Side-chain swaps in a minibinder against a Phyllobacteriaceae acetyltransferase

An arginine on a helix stood out as the only one of its kind in the target site, a surface that also held aromatic rings, acidic side chains and several loops. The target was a ribosomal protein N-acetylase, an acetyltransferase from Phyllobacteriaceae.

Target sequence: MTDETVLETPRLLLRTWRDTDLDDLVWLHSQVQASRYLSITGQPWTRDEAAGRMRGWAEEYRLHGITKLKLQRREDARFVGRAGFSMFAATGQFELGYAIAPQFWGNGYATEIAAALANFFFDRRIGDHFIAFAHVDNATSLNVLEKIGMRFQHTGPMNGLEAHVYTMRSTDPRKR

Starting minibinder, 73 residues: MRRRRDEEREAIAEQLLRWFESFGLSLDDALEALREFRRRGGFSSSFEAFDGLSLEQADFIIEYLERRRRRRR

A model of the two together, with the target as the first chain:
């Protein structure tokens, strides 16, 4: 599969997945699996689950022109994490999500890529709104969503914990 | 007689239902989503709520929610 850069920011690249990226994806989700909201059972991704996710994301990219994609640092091409949109099929809404590898935390990368993704989503007219959610005790993630201008929608139970659901609409103000 | 494993799976089913309900969705919507997850062999990029759920657990939860639905008649 041909490698492609989908979105650029000052410090980051969002790129399509290659089969050789599977090890990085498995590794990432073994690191961020300390979060209590990762699955309904609270367990990390297996390798088969990660492979299935990459295949599903490739399908979504073909259908929508965006999915959850590989995140790299521009200066050295290091794997930073993953970010993008996927379809929350129960409601037909796009969901913004990101996971940053722990060694890259504290650099503002989540905010940088989330803001760029919000602009990409509306500039490309992918939809008229999207959602995101984070557990109530995940202050770092909640701060990112608020910083990029998302608005609180409601709270609901997820994986035995409460999650705040946020939304952003095409008519909402954004910083470019 | 109910075993501890069944009680755990029933709790997961009720969590899933409440998550869907928080979006204004119904028990039927949750069943449809879970059946799609099952048909795809337990891998769906679009259903993070089903992460880590085995096919055996999915089958149990589908049957549980179907019984719950029948009690609504």
């Amino acid at each position: 599969m041909t490698d492609e850069t989908v979105l650029e920011t000052p410090r980051l690249l969002l790129r399509t997945w290659r089969d050789t990226d599977l090890d990085d994806l498995v590794w990432l989700h073994s690191q961020v699996q300390a979060s209590r909201y990762l699955s309904i059972t609270g367990q990390p991704w297996t390798r088969d689950e990660a492979a299935g996710r990459m295949r599903g994301w490739a399908e979504e990219y073909r259908l929508h022109g965006i999915t959850k994609l590989k995140l790299q640092r521009r200066e050295d091409a290091r794997f930073v994490g993953r970010a993008g949109f996927s379809m929350f099929a129960a409601t037909g809404q796009f969901e913004l999500g990101y996971a940053i590898a722990p060694q890259f935390w504290g650099n503002g990368y989540a905010t940088e890529i989330a803001a760029a993704l919000a602009n990409f989503f509306f500039d490309r007219r992918i939809g008229d709104h999207f959602i995101a959610f984070a557990h109530v005790d995940n202050a770092t993630s909640l701060n990112v969503l608020e910083k990029i201008g998302m608005r609180f929608q409601h709270t609901g139970p997820m994986n035995g914990l409460e999650a705040h659901v946020y939304t952003m609409r095409s008519t909402d103000p954004r910083k470019r | 007689m109910r075993r501890r494993r069944d009680e755990e799976r029933e709790a997961i089913a009720e969590q899933l239902l409440r998550w869907f309900e928080s979006f204004g969705l119904s028990l039927d919507d949750a069943l449809e989503a879970l059946r799609e997850f099952r048909r795809r062999g337990g891998f769906s990029s679009s259903f993070e709520a089903f992460d880590g759920l085995s096919l055996e657990q999915a089958d149990f939860i589908i049957e549980y929610l179907e019984r719950r639905r029948r009690r609504r008649r």

All structures and binding effects were computed by a model rather than measured. Each round made one or more swaps in the working design, meaning the best binder so far, and was compared with it. The starting binder could not be placed reliably on the target, so its residues had no dependable contacts for comparison.

In round 1, Trp19→Tyr in the binder's first helix was predicted to be deleterious. Tyrosine offered a smaller, more polar ring than tryptophan, so lost nonpolar surface was a possible cause, but neither version had a trustworthy position on the target. Trp19 stayed.

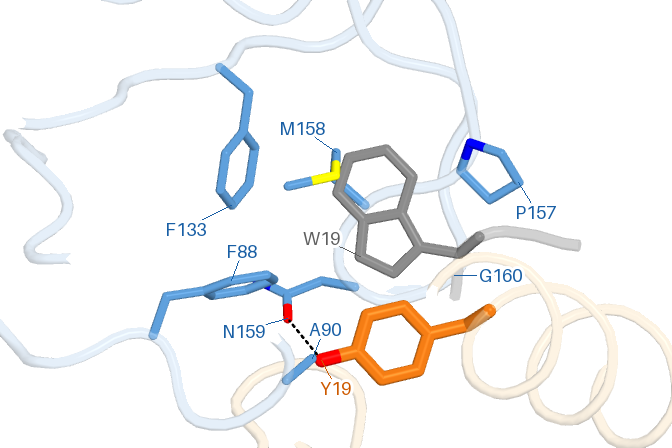
Trp19→Tyr with target Phe133, Pro157 and Met158, showing the old side chain in gray, the new one in orange and target residues in blue. Throughout, dashed lines are the polar contacts of just the one model drawn; the description keeps to bonds found in a majority of the models.

Round 2 tried Phe20→Tyr, next along the same helix, and the predicted effect was neutral. The new ring, which differed only by a hydroxyl, rested against Ala90 in a target loop. That contact brought no clear advantage, and the swap was not kept.

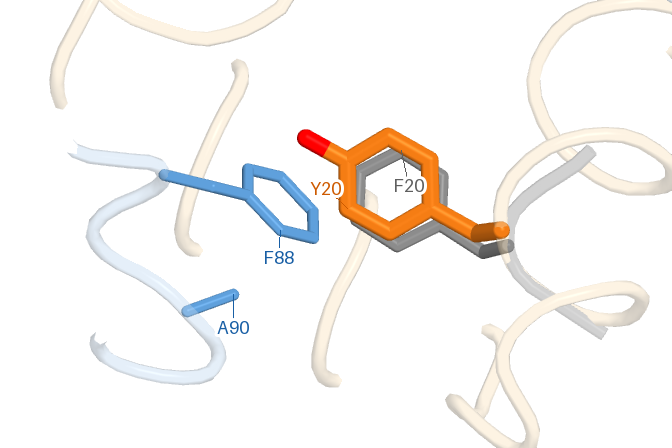
Phe20→Tyr with target Phe88 and Ala90.

Glu48→Val, in the binder loop following the second helix, ranked about the same in round 3. It traded a negative charge for a small, branched hydrocarbon. With the binder's placement still uncertain, no contacts could explain the result, and Glu48 remained.

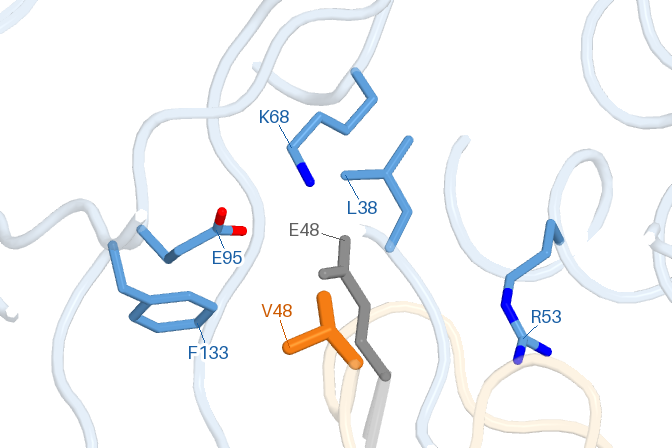
Glu48→Val with target Arg53, Lys68 and Glu95.

Round 4 combined Ile12→Pro, Arg18→Gln and Phe23→Tyr in the first helix with Asp51→Glu in the loop, and the variant was predicted to bind more weakly. It yielded no reliable contacts. Proline lacks the backbone NH needed for helical hydrogen bonding and may have distorted the helix, but the loss could not be assigned to any one swap. All four were dropped.

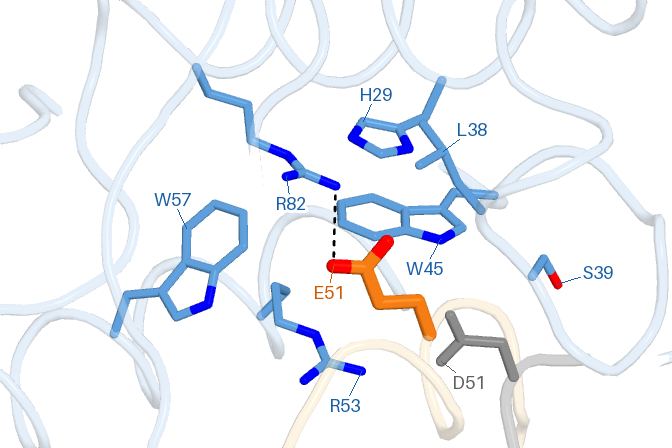
Asp51→Glu with target Trp45, Arg53 and Arg82.

In round 5, Ile12→Val in the first helix was predicted to be neutral. Valine, one carbon smaller but still branched and nonpolar, lay against target Ile40. The pairing was chemically reasonable but offered no evident gain, so Ile12 stayed.

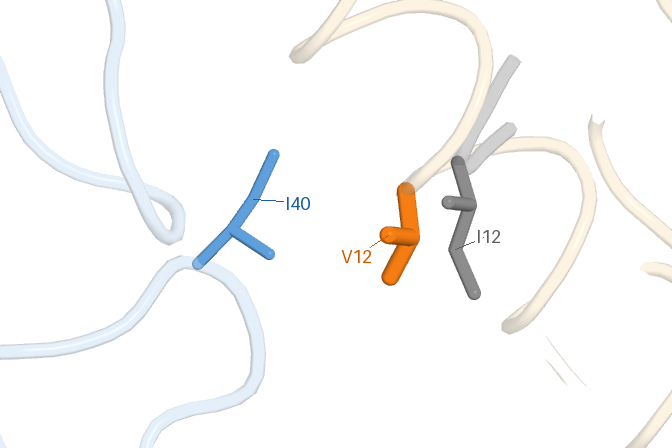
Ile12→Val with target Ile40.

Round 6 made the loop swap Glu48→Leu, which left the ranking essentially unchanged. Like valine before it, the larger leucine removed the charge without giving the binder a well-defined position. It was not adopted.

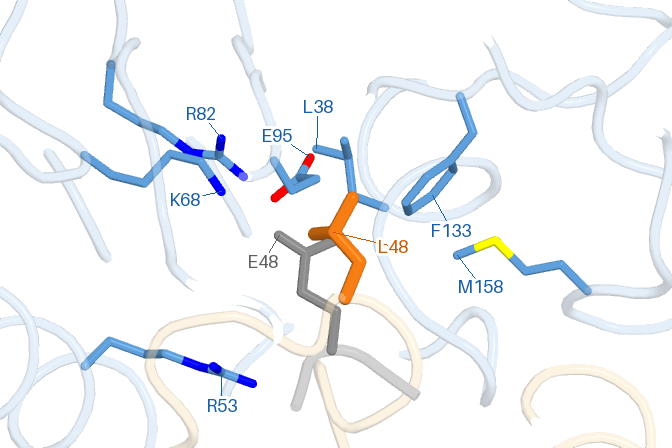
Glu48→Leu with target Leu38, Lys68, Glu95 and Phe133.

The predicted effect of Leu53→Phe in round 7 was also neutral. This binder loop position remained hydrophobic while gaining an aromatic ring, but the complex was too uncertain to show what the added bulk touched. Leucine was retained.

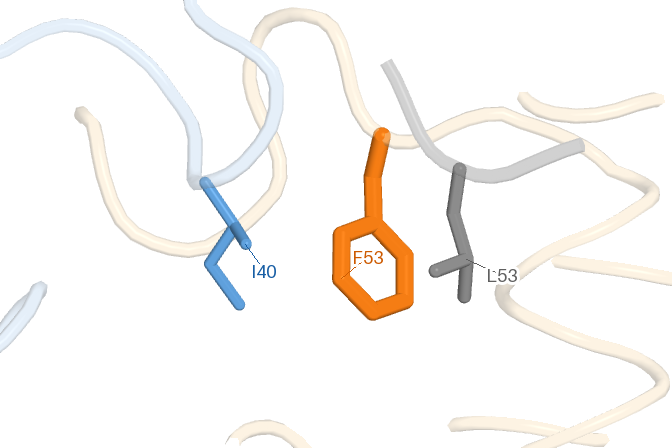
Leu53→Phe with target Ile40.

In round 8, the neighbouring loop swap Gly52→Ser ranked about level with the working design. Replacing glycine generally narrows the shapes a backbone can adopt, yet no settled binding arrangement emerged here. The binder kept its glycine.

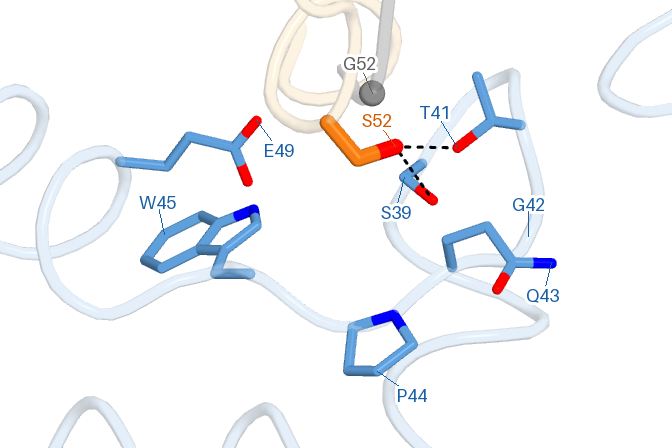
Gly52→Ser with target Ser39, Thr41 and Trp45.

Round 9 tested Arg18→Gln alone in the first helix, and it was predicted to be neutral. The shorter, uncharged glutamine leaned on target Pro157. The swap was not kept, though its result suggested that it had not caused the loss in round 4 by itself.

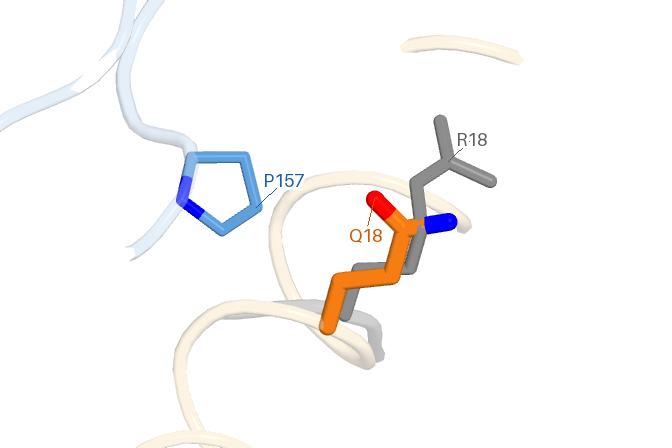
Arg18→Gln with target Pro157.

Phe43→Lys, in the loop after the second helix, had a negative predicted effect in round 10. A flexible, charged chain replaced a flat hydrophobic ring, which may have cost packing within the binder or against the target. No dependable contacts were available to decide, and Phe43 stayed.

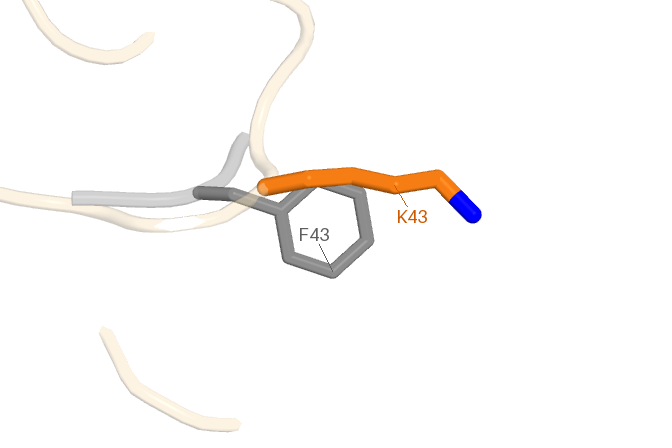
Phe43→Lys, with the old binder laid onto the new pose and no target residue close enough to draw.

Round 11 introduced Ser46→Met in the same loop, with little change in predicted binding. A long nonpolar side chain took the place of a small hydroxyl-bearing one, but where the binder sat remained unresolved. Serine was retained.

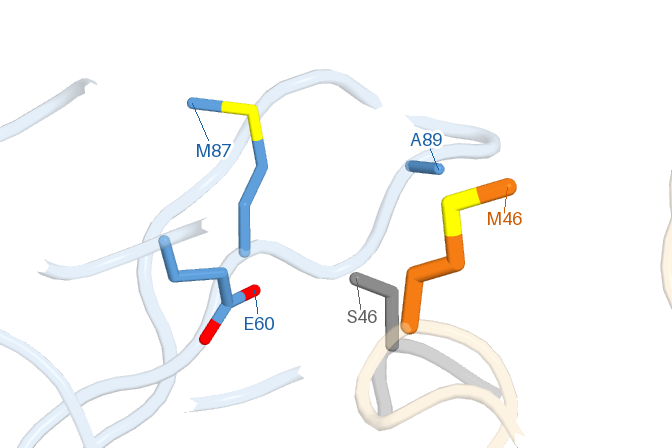
Ser46→Met with target Glu60, Met87 and Ala89.

In round 12, Leu16→Lys, Trp19→Tyr and Phe23→Met in the first helix, together with Ala49→Val in the loop, ranked lower. No reliable contacts accounted for this. The helix lost much of its hydrophobic and aromatic character, and Trp19→Tyr had already been unfavourable alone, so it may have contributed. The set was discarded.

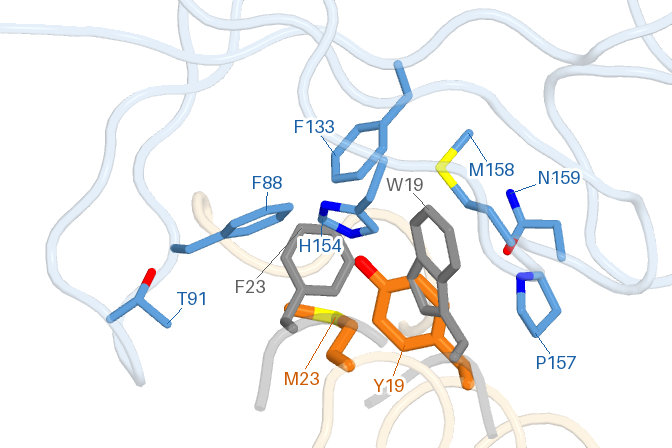
Trp19→Tyr and Phe23→Met with target Phe88, Phe133, His154 and Pro157.

Round 13 brought together Phe20→Tyr in the first helix, Asp28→Glu and Ala33→Gln in the second, and Ser45→Pro in the loop, and the combination was predicted to be beneficial. The binder now took up a well-defined position. Its Tyr20 lay against target Ala90, and its Gln33 against target Ala89 and Ala90. Binder Pro45 sat on a target helix at Gly56, Trp57 and Glu60, while binder Glu28 had no consistent partner on the target.

Proline may have stiffened the loop while fitting its ring over the space that a glycine leaves on a helix. No swap could take the credit individually, however, and Phe20→Tyr alone had been neutral. All four entered the working design.

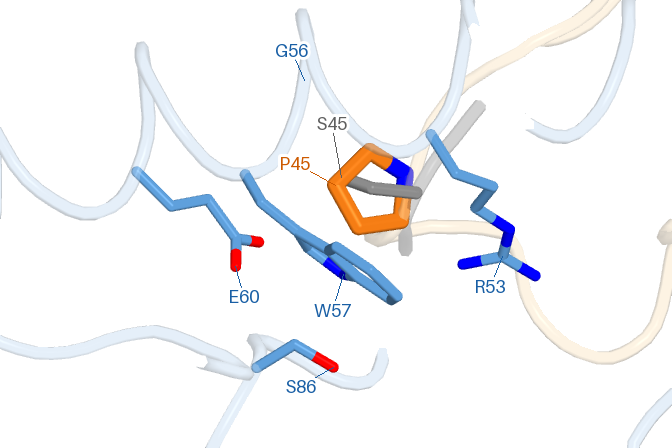
Ser45→Pro with target Gly56, Trp57 and Glu60.

With Trp19→Phe in round 14, the binder was predicted to bind more weakly. Tryptophan had reached from the first helix across target Phe133, Gly156, Pro157, Met158, Ala163 and Val165, whereas the phenylalanine variant could no longer be placed with confidence. Since tyrosine had also ranked lower here, the likely reason was that a single ring, with or without a hydroxyl, covered too little of this broad nonpolar patch. Trp19 stayed.

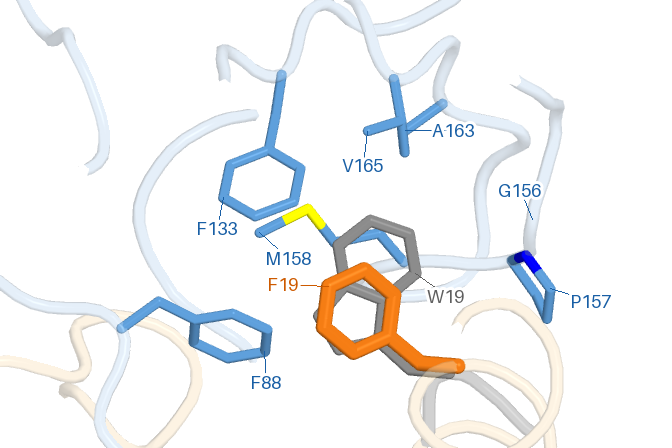
Trp19→Phe with target Phe133, Pro157, Met158 and Val165.

Round 15 made the loop swap Ala49→Glu, and the predicted effect was large and positive. Alanine had only grazed target Ile40, while the longer glutamate lay against target Phe88. Elsewhere in the loop, the backbone of binder Ser44 gained a hydrogen bond to target Arg53, and binder Glu48 gained one to target Ser86.

The new glutamate showed no salt bridge of its own, so direct charge pairing did not explain the gain. More plausibly, it helped seat the loop so that its neighbours could reach polar partners. The swap was carried forward.

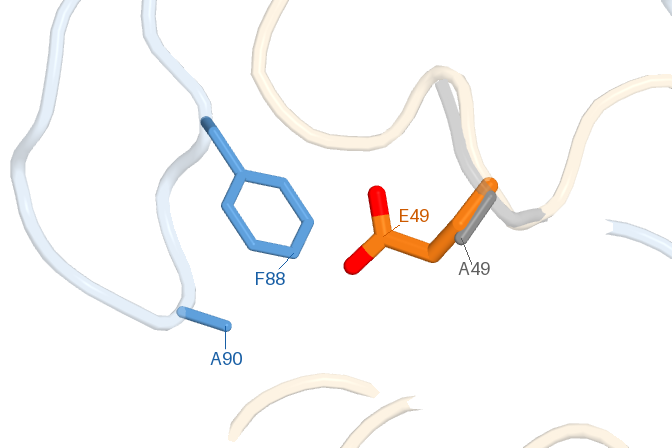
Ala49→Glu with target Phe88 and Ala90.

In round 16, Phe47→His in the same loop gave a design predicted to bind more tightly. Phenylalanine had made only glancing contact with target Arg53 and Ala89. Histidine settled against that alanine, and the adjacent binder Ser46 gained packing against target Met87 and Ala89. The smaller, more polar ring may have let this stretch lie closer to the target. His47 joined the working design.

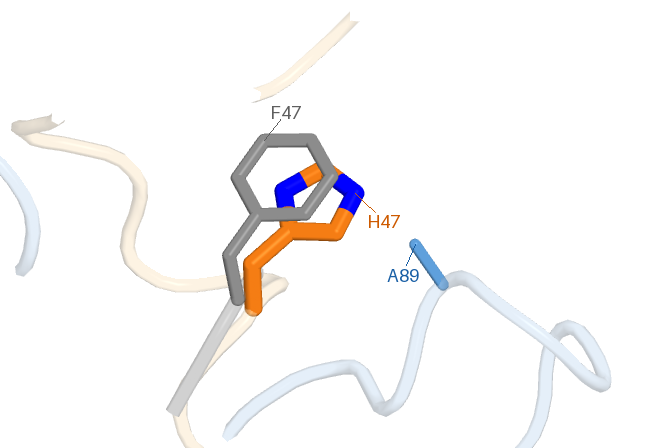
Phe47→His with target Ala89.

Round 17 paired Tyr20→Arg and Ser22→Glu in the first helix with the loop swaps Leu25→Phe and Asp51→Arg, and the set was predicted to be strongly deleterious. Beforehand, binder Tyr20 and Leu25 had both touched target Ala90, and binder Ser22 had hydrogen-bonded to target His154 through backbone and side chain. Binder Asp51 had shared a backbone hydrogen bond with target Ile40, rested on target Trp45 and formed a salt bridge with target Arg53.

The variant had no reliable placement. Putting an arginine opposite target Arg53 could have turned attraction into repulsion, and the other swaps could have disturbed the fit at target Ala90 and His154, but these effects were not separated. None of the swaps was kept.

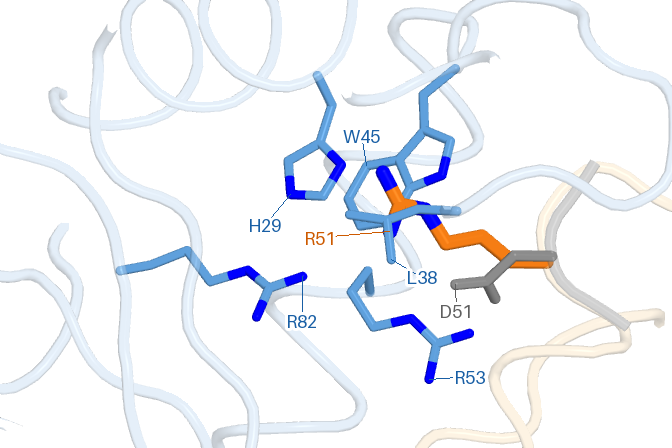
Asp51→Arg with target Trp45, Arg53 and Arg82, the variant laid onto the earlier design's pose.

In round 18, Phe23→Tyr in the first helix ranked far lower. Phenylalanine had nestled among target Phe88, Thr91, Phe133, His154 and Val165. Tyrosine kept most of those neighbours but touched target Ile131 instead of Phe133, and the backbone of binder Ser44 lost its hydrogen bond to target Arg53. The largely nonpolar pocket probably accommodated the hydroxyl poorly, shifting the ring and perhaps the binder with it. Phe23 stayed.

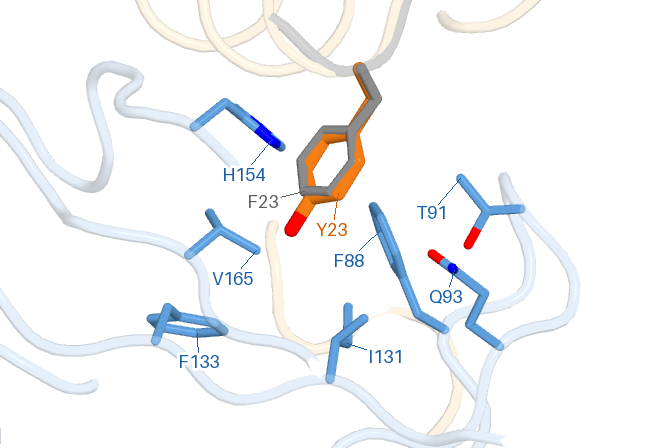
Phe23→Tyr with target Phe88, Thr91, Ile131, Phe133, His154 and Val165.

The best design overall was the one from round 16, carrying Phe20→Tyr, Asp28→Glu, Ala33→Gln, Ser45→Pro, Phe47→His and Ala49→Glu. It ranked far higher than the start, and its interface was predicted with confidence.

Final sequence: MRRRRDEEREAIAEQLLRWYESFGLSLEDALEQLREFRRRGGFSPSHEEFDGLSLEQADFIIEYLERRRRRRR

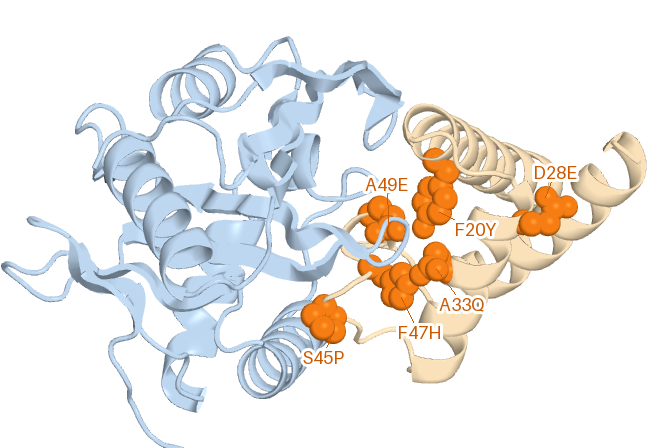
The whole final complex, with the target in pale blue, the binder in pale orange and side chains that differ from the start as orange spheres.

The predictions favoured a binder whose first helix presented two aromatic side chains to the target surface around Phe133 and Val165: a broad tryptophan at position 19 and a phenylalanine at 23. Beside them, binder Ser22 hydrogen-bonded to target His154, and binder Gln15 to the backbone of target Gly160. Binder Tyr20, Leu25 and Gln33 gathered around target Ala90, and binder Ile12 and Leu53 gave target Ile40 hydrophobic partners, although the individual worth of these contacts was not established.

In the binder's long loop, the predictions favoured glutamate over alanine at 49 and histidine over phenylalanine at 47, with proline at 45 supported only as part of a group. Binder Phe43 covered target Asp48 and Gly52, and the backbones of binder Ser44 and Ser46 bonded to target Arg53 and Ala89, respectively. Salt bridges joined binder Asp51 to target Arg53, binder Arg40 in the second helix to target Glu59, and binder Glu48 to target Lys68. Glu48 also lay near the like charge of target Glu95, and its neutral swaps came before the binder had a defined position, so they said little about its role in the final interface.

The changes to avoid, as predicted, were a smaller ring at binder position 19, an added hydroxyl at 23 and lysine in place of the ring at 43. On the weaker evidence of combined swaps, the predictions also argued against a proline within the first helix and a positive charge at 51, facing the target's arginine.